The surface that the binder covered was made of loops and the faces of neighboring helices, with aromatic, aliphatic and charged side chains mixed together. It belonged to a Katanobacteria protein containing a methylated-DNA-[protein]-cysteine S-methyltransferase DNA binding domain. The binder was a nanobody of 113 residues, numbered here sequentially rather than by an antibody scheme. All structures and outcomes were predicted, not measured, and real binding may differ.

The target sequence: MIKKKVLKIVQMIPYGKVASYGQVALMAGIPRGARMVGQILRNTEEDILAGMDDLPWWRVINNAGRISIKGTKYHTPLMQKEKLAAEGIEVKDDLTFDIEKYRFRPSPDQLGKMGLDDKFIDLMVEKFFI

The starting nanobody: QVQLVESGGGLVQPGRSLRLSCAASGYTISKSSSAWYRQAPGKQRELVASITIDDFTNYADSVKGRFTISRDNGKNTVYLQMNSLKPEDTAVYYCNVNNGKYWGQGTQVTVSS

Computed backbone of the complex, before any changes:
Amino acid sequence: MIKKKVLKIVQMIPYGKVASYGQVALMAGIPRGARMVGQILRNTEEDILAGMDDLPWWRVINNAGRISIKGTKYHTPLMQKEKLAAEGIEVKDDLTFDIEKYRFRPSPDQLGKMGLDDKFIDLMVEKFFI
Amino acid sequence: QVQLVESGGGLVQPGRSLRLSCAASGYTISKSSSAWYRQAPGKQRELVASITIDDFTNYADSVKGRFTISRDNGKNTVYLQMNSLKPEDTAVYYCNVNNGKYWGQGTQVTVSS
Repeated sequence: MIKKKVLKIVQMIPYGKVASYGQVALMAGIPRGARMVGQILRNTEEDILAGMDDLPWWRVINNAGRISIKGTKYHTPLMQKEKLAAEGIEVKDDLTFDIEKYRFRPSPDQLGKMGLDDKFIDLMVEKFFI
Repeated sequence: QVQLVESGGGLVQPGRSLRLSCAASGYTISKSSSAWYRQAPGKQRELVASITIDDFTNYADSVKGRFTISRDNGKNTVYLQMNSLKPEDTAVYYCNVNNGKYWGQGTQVTVSS
């Protein structure tokens, strides 16, 4: 299921690293799926608050390195900034940071071991390993 | 109830090694990522090393090449192998699991000539 793939990919992002919504989508095998990733993360908020294992939702950011969520009762821009700061990611007062400094960059070999086919690996390298 | 018990800290001379252990109970460490943080006197707590369920690791620049994070899912334990210790590594080391949710009480590491 696509939701399960997206949640698994988010769990693979290490402390102190981030991935863009588009990056998560490609790692899950969803071309042009950044918006879908955002929707999936919003839709799981209640499950997380109901005592499910913690999902590191704060490690997913737009590709420009801007905290761009509108916020919910439980997932706010300030909360995202604070969680990133606790992991050593400096977020400026305008809610931006240099995403390339902290981007999660699994190697092509690691992506292959995750089951991603070669066309998505090539896209990942082209788009996110600039 | 989740408990994280750190051990392996102590006083050592520069250049020596220590291995920290973090034994978890009440939580299965293979379900999420784990990390080691440290806090030196007068400084903010900083991320030292982390490991994901798929063994992706991340290290602070100051420890890269000297420290190695690992885990044993069968023993439900996270480790930090600290080689070539320097006085600058002196700190209380904290285990953290489940992406910030559960913290240990910390173990003191002192590197002094």

In the starting model, binder residues from all three CDRs and the framework gathered around target Y15. CDR2 also reached target M12 and F104, while CDR3 reached target W58 and R59. Each round was compared with its parent, the best design up to that point.

Round 1 tried I29L/D54F/N98G, and the prediction was that, should these be adopted, the target would be held about equally tightly. In CDR1, neither isoleucine nor leucine at position 29 made a lasting contact. In CDR2, the new F54 kept the aspartate's contact with target M12 and added target K8. In CDR3, position 98 only grazed the target before and after. Gains and losses may have canceled, and the parent was kept.

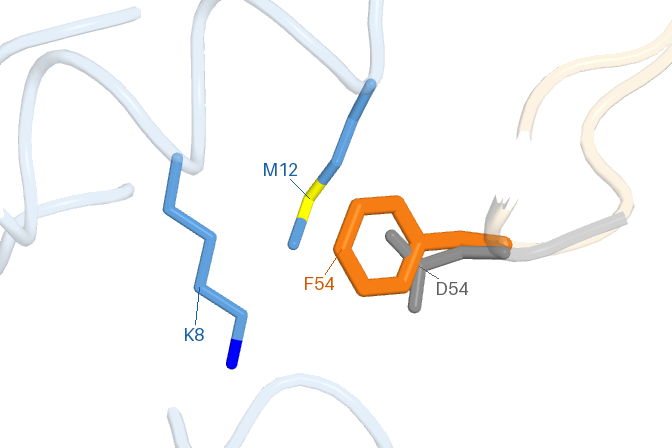
Binder D54F beside target K8 and M12, with the old side chain in gray, the new one in orange and target residues in blue. Only one of the repeated predictions is pictured each time, with dashes for its possible hydrogen bonds; the text follows the consensus of the predictions, so the two can differ.

Round 2 tried N98G alone, and its effect on predicted binding was detrimental. The asparagine had brushed target Y15, D53 and D54, and the glycine still brushed Y15 and D54. Binder S32 and G100 even gained contacts, so the interface did not explain the loss. Glycine may have made CDR3 more flexible, and the mutation was dropped.

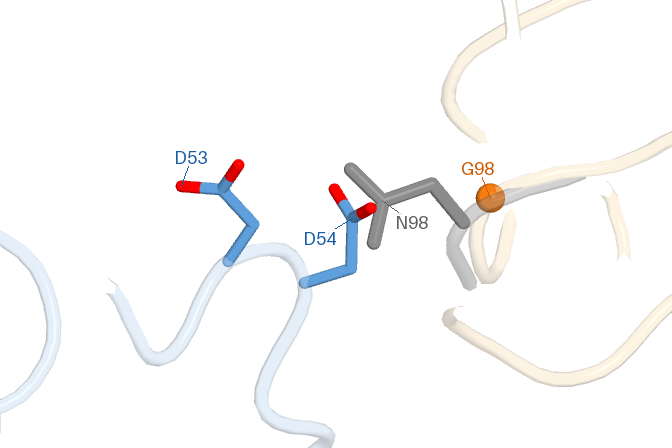
Binder N98G with target D53 and D54.

Round 3 introduced S50V in CDR2, which the modeling suggested would greatly loosen binding. The serine had rested against target Y15, but with valine the nanobody could not be placed reliably. A branched side chain with no hydroxyl may have fitted poorly so near the tyrosine. Serine stayed.

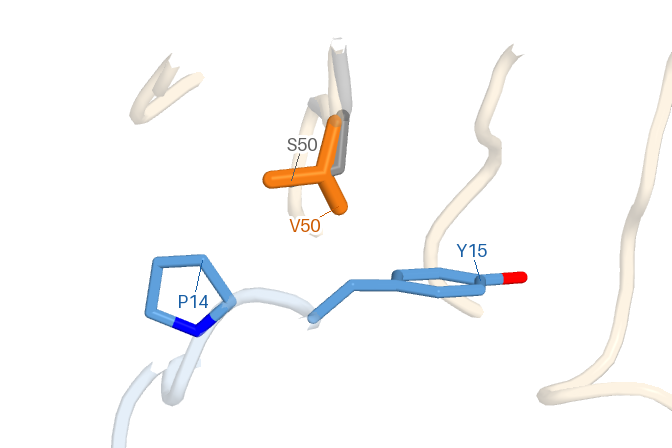
Binder S50V, laid onto the parent's pose, with target P14 and Y15.

With N99L in round 4, the binder was predicted to hold the target far less firmly. In the parent, this CDR3 asparagine hydrogen-bonded to target R59 and the backbone of target D54, lay against P56 and W58, and bonded to Y15 through its own backbone. The variant gave no trustworthy pose and was discarded. Leucine is similar in size but has no polar side-chain groups, so lost hydrogen bonding was a likely cause.

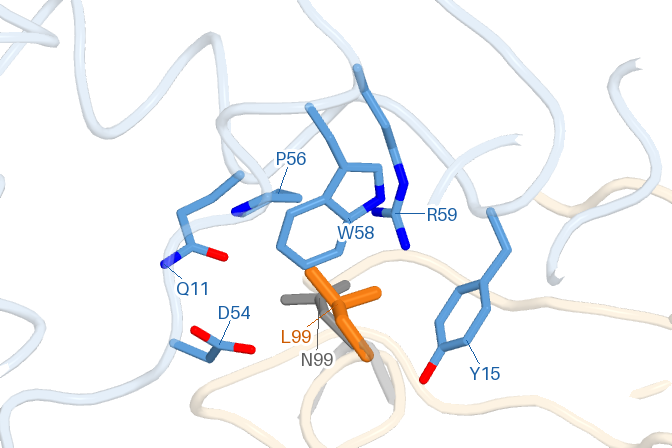
Binder N99L, laid onto the parent's pose, with target Q11, Y15, D54, P56, W58 and R59.

With S50E in round 5, the nanobody was expected to grip the target far worse. The glutamate touched target P14 and hydrogen-bonded to the backbone of Y15, but the binder shifted, and its S33 and A35 lost their hold on that tyrosine. Making room for the longer, charged side chain apparently cost more than its new contacts returned. The parent stood.

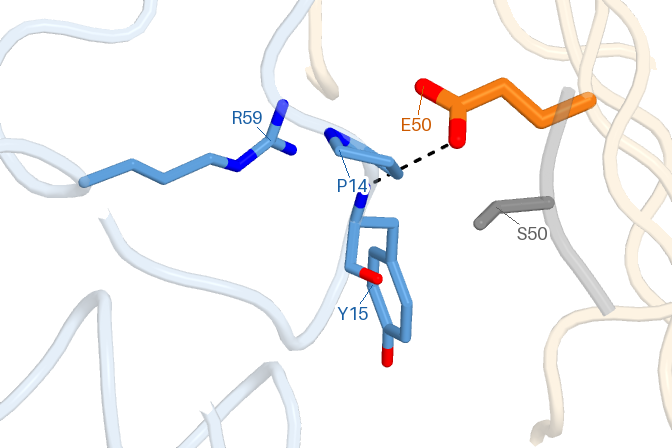
Binder S50E with target P14, Y15 and R59.

Round 6 tried G100L in CDR3, and on its adoption the target was expected to be held more tightly. The glycine had scarcely reached target Y15, whereas leucine nestled among Y15, W58, K83, A86 and E87. It probably filled a hollow lined by aromatic rings and the nonpolar parts of helix side chains. Binder K101 also gained a salt bridge to target D54, although binder T52 and F56 gave up some packing. This variant became the parent.

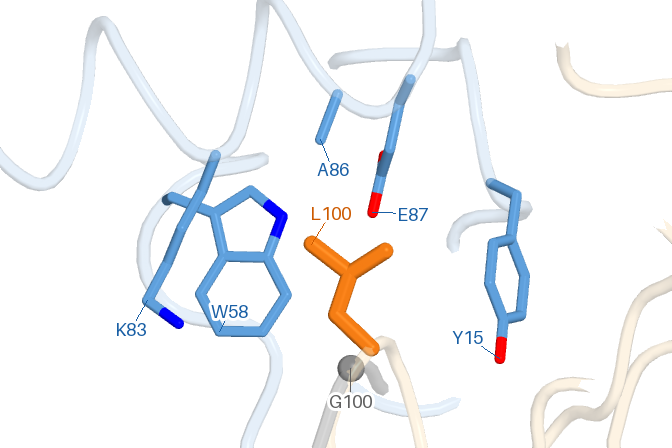
Binder G100L among target Y15, W58, K83, A86 and E87.

Round 7 tried L100T, and its computed effect on binding was strongly detrimental. Where leucine had packed closely, threonine only skimmed target Y15, W58, K83 and E87. New contacts from binder F56 to target F104 and M114 did not compensate. Taken with the glycine result, this suggested that the hollow needed a side chain with enough nonpolar bulk to fill it. Leucine was retained.

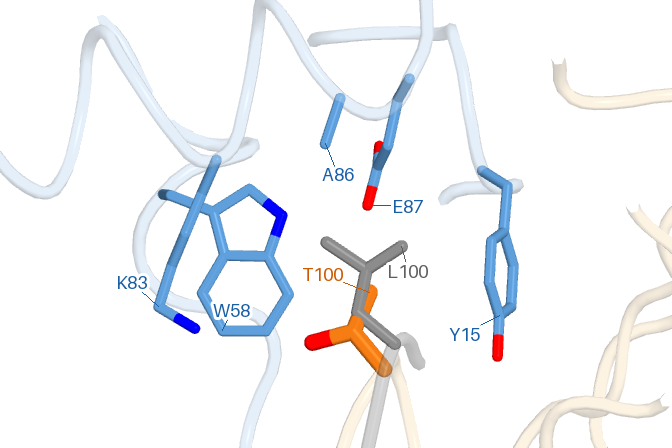
Binder L100T among target Y15, W58, K83, A86 and E87.

Round 8 combined S34D/S50T/D54S, which the modeling suggested would bind far more loosely than the parent. Beforehand, binder S34 in CDR1 had grazed target Y15, S50 had leaned on it, and binder D54 had touched target M12 and made a backbone hydrogen bond to K113. No dependable pose emerged afterward, and the set was dropped. Threonine is branched like the valine of round 3, which made S50T a suspect, but the blame could not be assigned to one mutation.

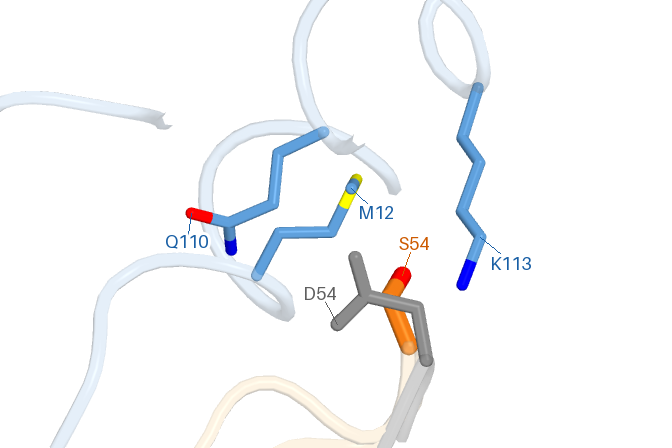
Binder D54S, laid onto the parent's pose, with target M12, Q110 and K113.

With N99R in round 9, the binder was predicted to hold the target much less firmly. The asparagine had still been lying against target P56 and W58 and bonding to Y15 and R59, while the arginine variant found no convincing placement. Arginine can form hydrogen bonds, but it is long and would bring a positive charge near target R59. Together with N99L, this implied that both size and polarity mattered, and asparagine stayed.

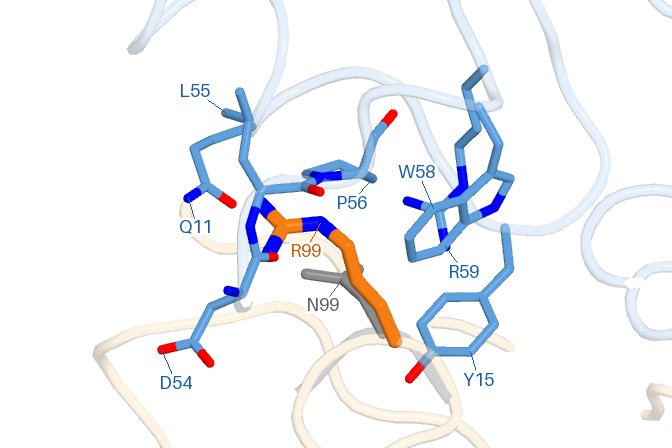
Binder N99R, laid onto the parent's pose, with target Q11, Y15, D54, L55, P56, W58 and R59.

With I29L/I53K/N98G in round 10, the nanobody was expected to grip the target better. In CDR2, I53 had lain against target Q11 and M12, and the lysine both packed against Q11 and hydrogen-bonded to it. Position 29 still made no stable contact, and position 98 remained marginal. Elsewhere, binder Y27 gained a hydrogen bond to target D54, and binder S50 gained one to the backbone of target Y15. Lysine is a reasonable partner for a glutamine amide, but the gain belonged to the set, and all three mutations were carried forward.

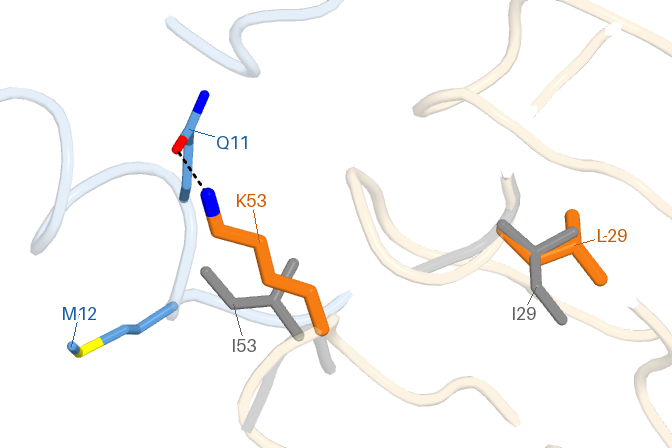
Binder I53K and I29L, shown with target Q11 and M12.

Round 11 tried S50D, and the prediction was that, were it adopted, the target would be held far more weakly. The serine now both touched target Y15 and bonded to its backbone, whereas aspartate left the pose undetermined. Every replacement tried here, whether nonpolar, polar or charged, was larger than serine, so limited space was the simplest shared explanation. The parent was kept.

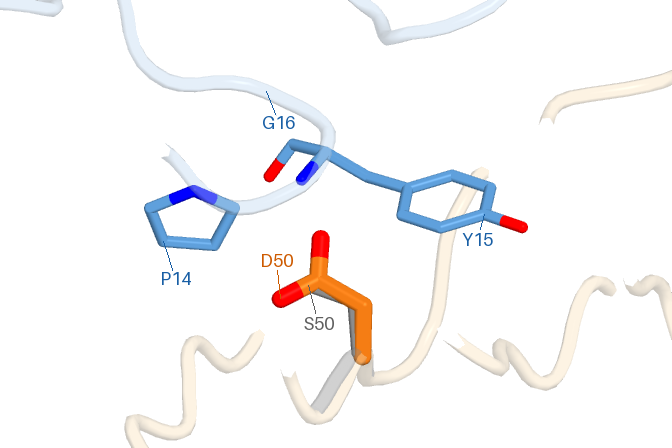
Binder S50D, laid onto the parent's pose, with target P14, Y15 and G16.

Round 12 tried D54F alone, and the modeled complex suggested that it tightened binding. The binder's aspartate had touched only target M12, while phenylalanine spread across K8, Q11, M12 and M114. Binder F56 also reached target L111, though binder L47 and K53 lost some packing. An aromatic ring probably suited the methionines and the neighboring side-chain stems better than a carboxylate did. The mutation joined the parent, showing a benefit that had not been apparent in the combination and background of round 1.

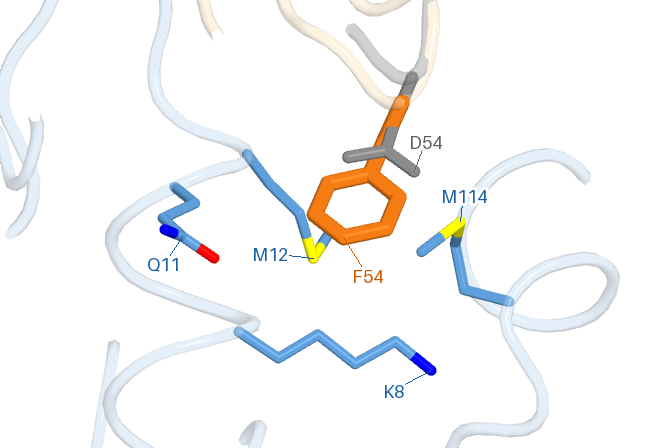
Binder D54F with target K8, Q11, M12 and M114.

Round 13 combined S33L/A35V/K101H, and the effect on predicted binding was severely detrimental. In the parent, S33 and A35 of CDR1 sat against target Y15, and K101 of CDR3 formed a salt bridge with target D53. The variant could not be docked with any certainty and was set aside. Crowding of the tyrosine and loss of the charge pair were both plausible, but this round could not separate them.

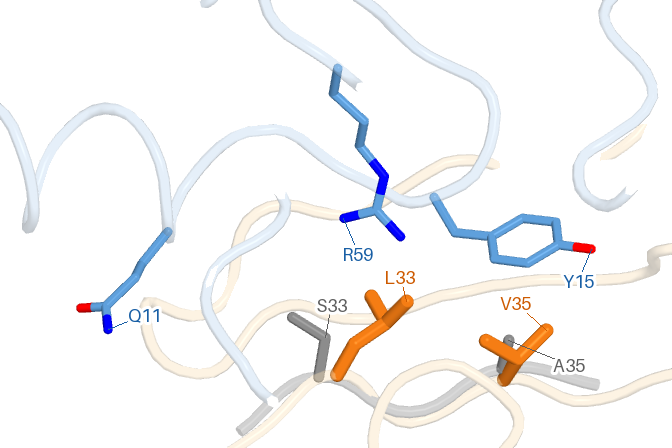
Binder S33L and A35V with target Q11, Y15 and R59.

With A35L in round 14, the binder was computed to hold the target far less firmly. Leucine touched target Y15 as alanine had, and binder Y37 gained a hydrogen bond to it. However, binder S33 lost its packing on Y15, and binder Y27 and S32 lost their hydrogen bonds to target D54. The added bulk seemed to have pushed CDR1 out of place, so alanine stayed.

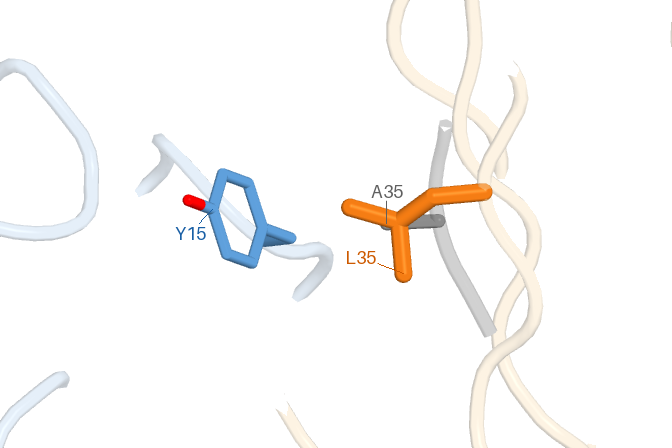
Binder A35L beside target Y15.

With K53L in round 15, the nanobody was expected to grip the target much worse. The lysine by then only brushed target Q11, and leucine packed against it more closely, so the local contacts did not explain the result. Nearby, binder F54 lost target M114, and binder F56 lost target P106 and L111. Position 53 may therefore have influenced how CDR2 presented its aromatic rings. Lysine was kept.

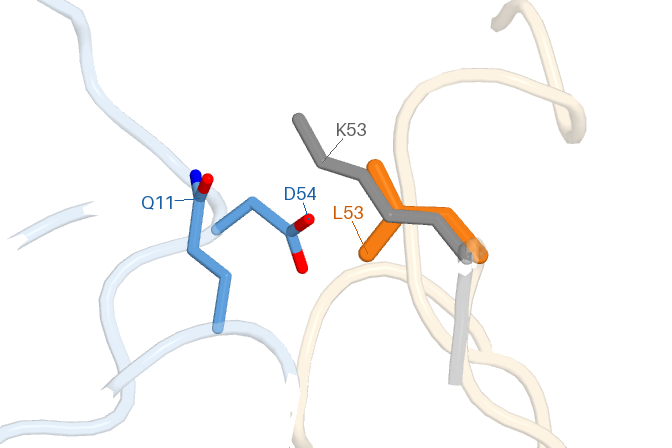
Binder K53L with target Q11 and D54.

The best design overall came from round 12. It carried I29L/I53K/D54F/N98G/G100L and was predicted to bind far better than the starting nanobody, with a confidently modeled interface.

Its sequence: QVQLVESGGGLVQPGRSLRLSCAASGYTLSKSSSAWYRQAPGKQRELVASITKFDFTNYADSVKGRFTISRDNGKNTVYLQMNSLKPEDTAVYYCNVGNLKYWGQGTQVTVSS

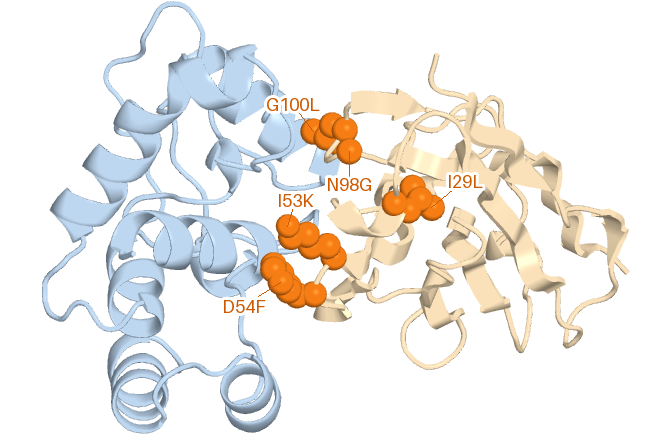
The whole final complex, with the target in pale blue, the binder in pale orange and side chains that differ from the start as orange spheres.

The predictions favored a binder that fitted closely around target Y15, with small side chains at binder positions 33, 35 and 50, alongside packing from Y37 and L47 and hydrogen bonds from N58 and N96. In CDR3, they favored a compact, polar asparagine at 99, facing target R59, and a nonpolar leucine at 100, between target Y15, W58 and the helix bearing K83. In CDR2, they favored phenylalanine at 54, which joined binder F56 over target M12 and M114, and lysine rather than leucine at 53. Neither I29L nor N98G showed a benefit of its own, and N98G alone was unfavorable. The changes to avoid, by these predictions, were added bulk at 35, larger or acidic side chains at 50, leucine or arginine at 99, and a small or polar residue at 100.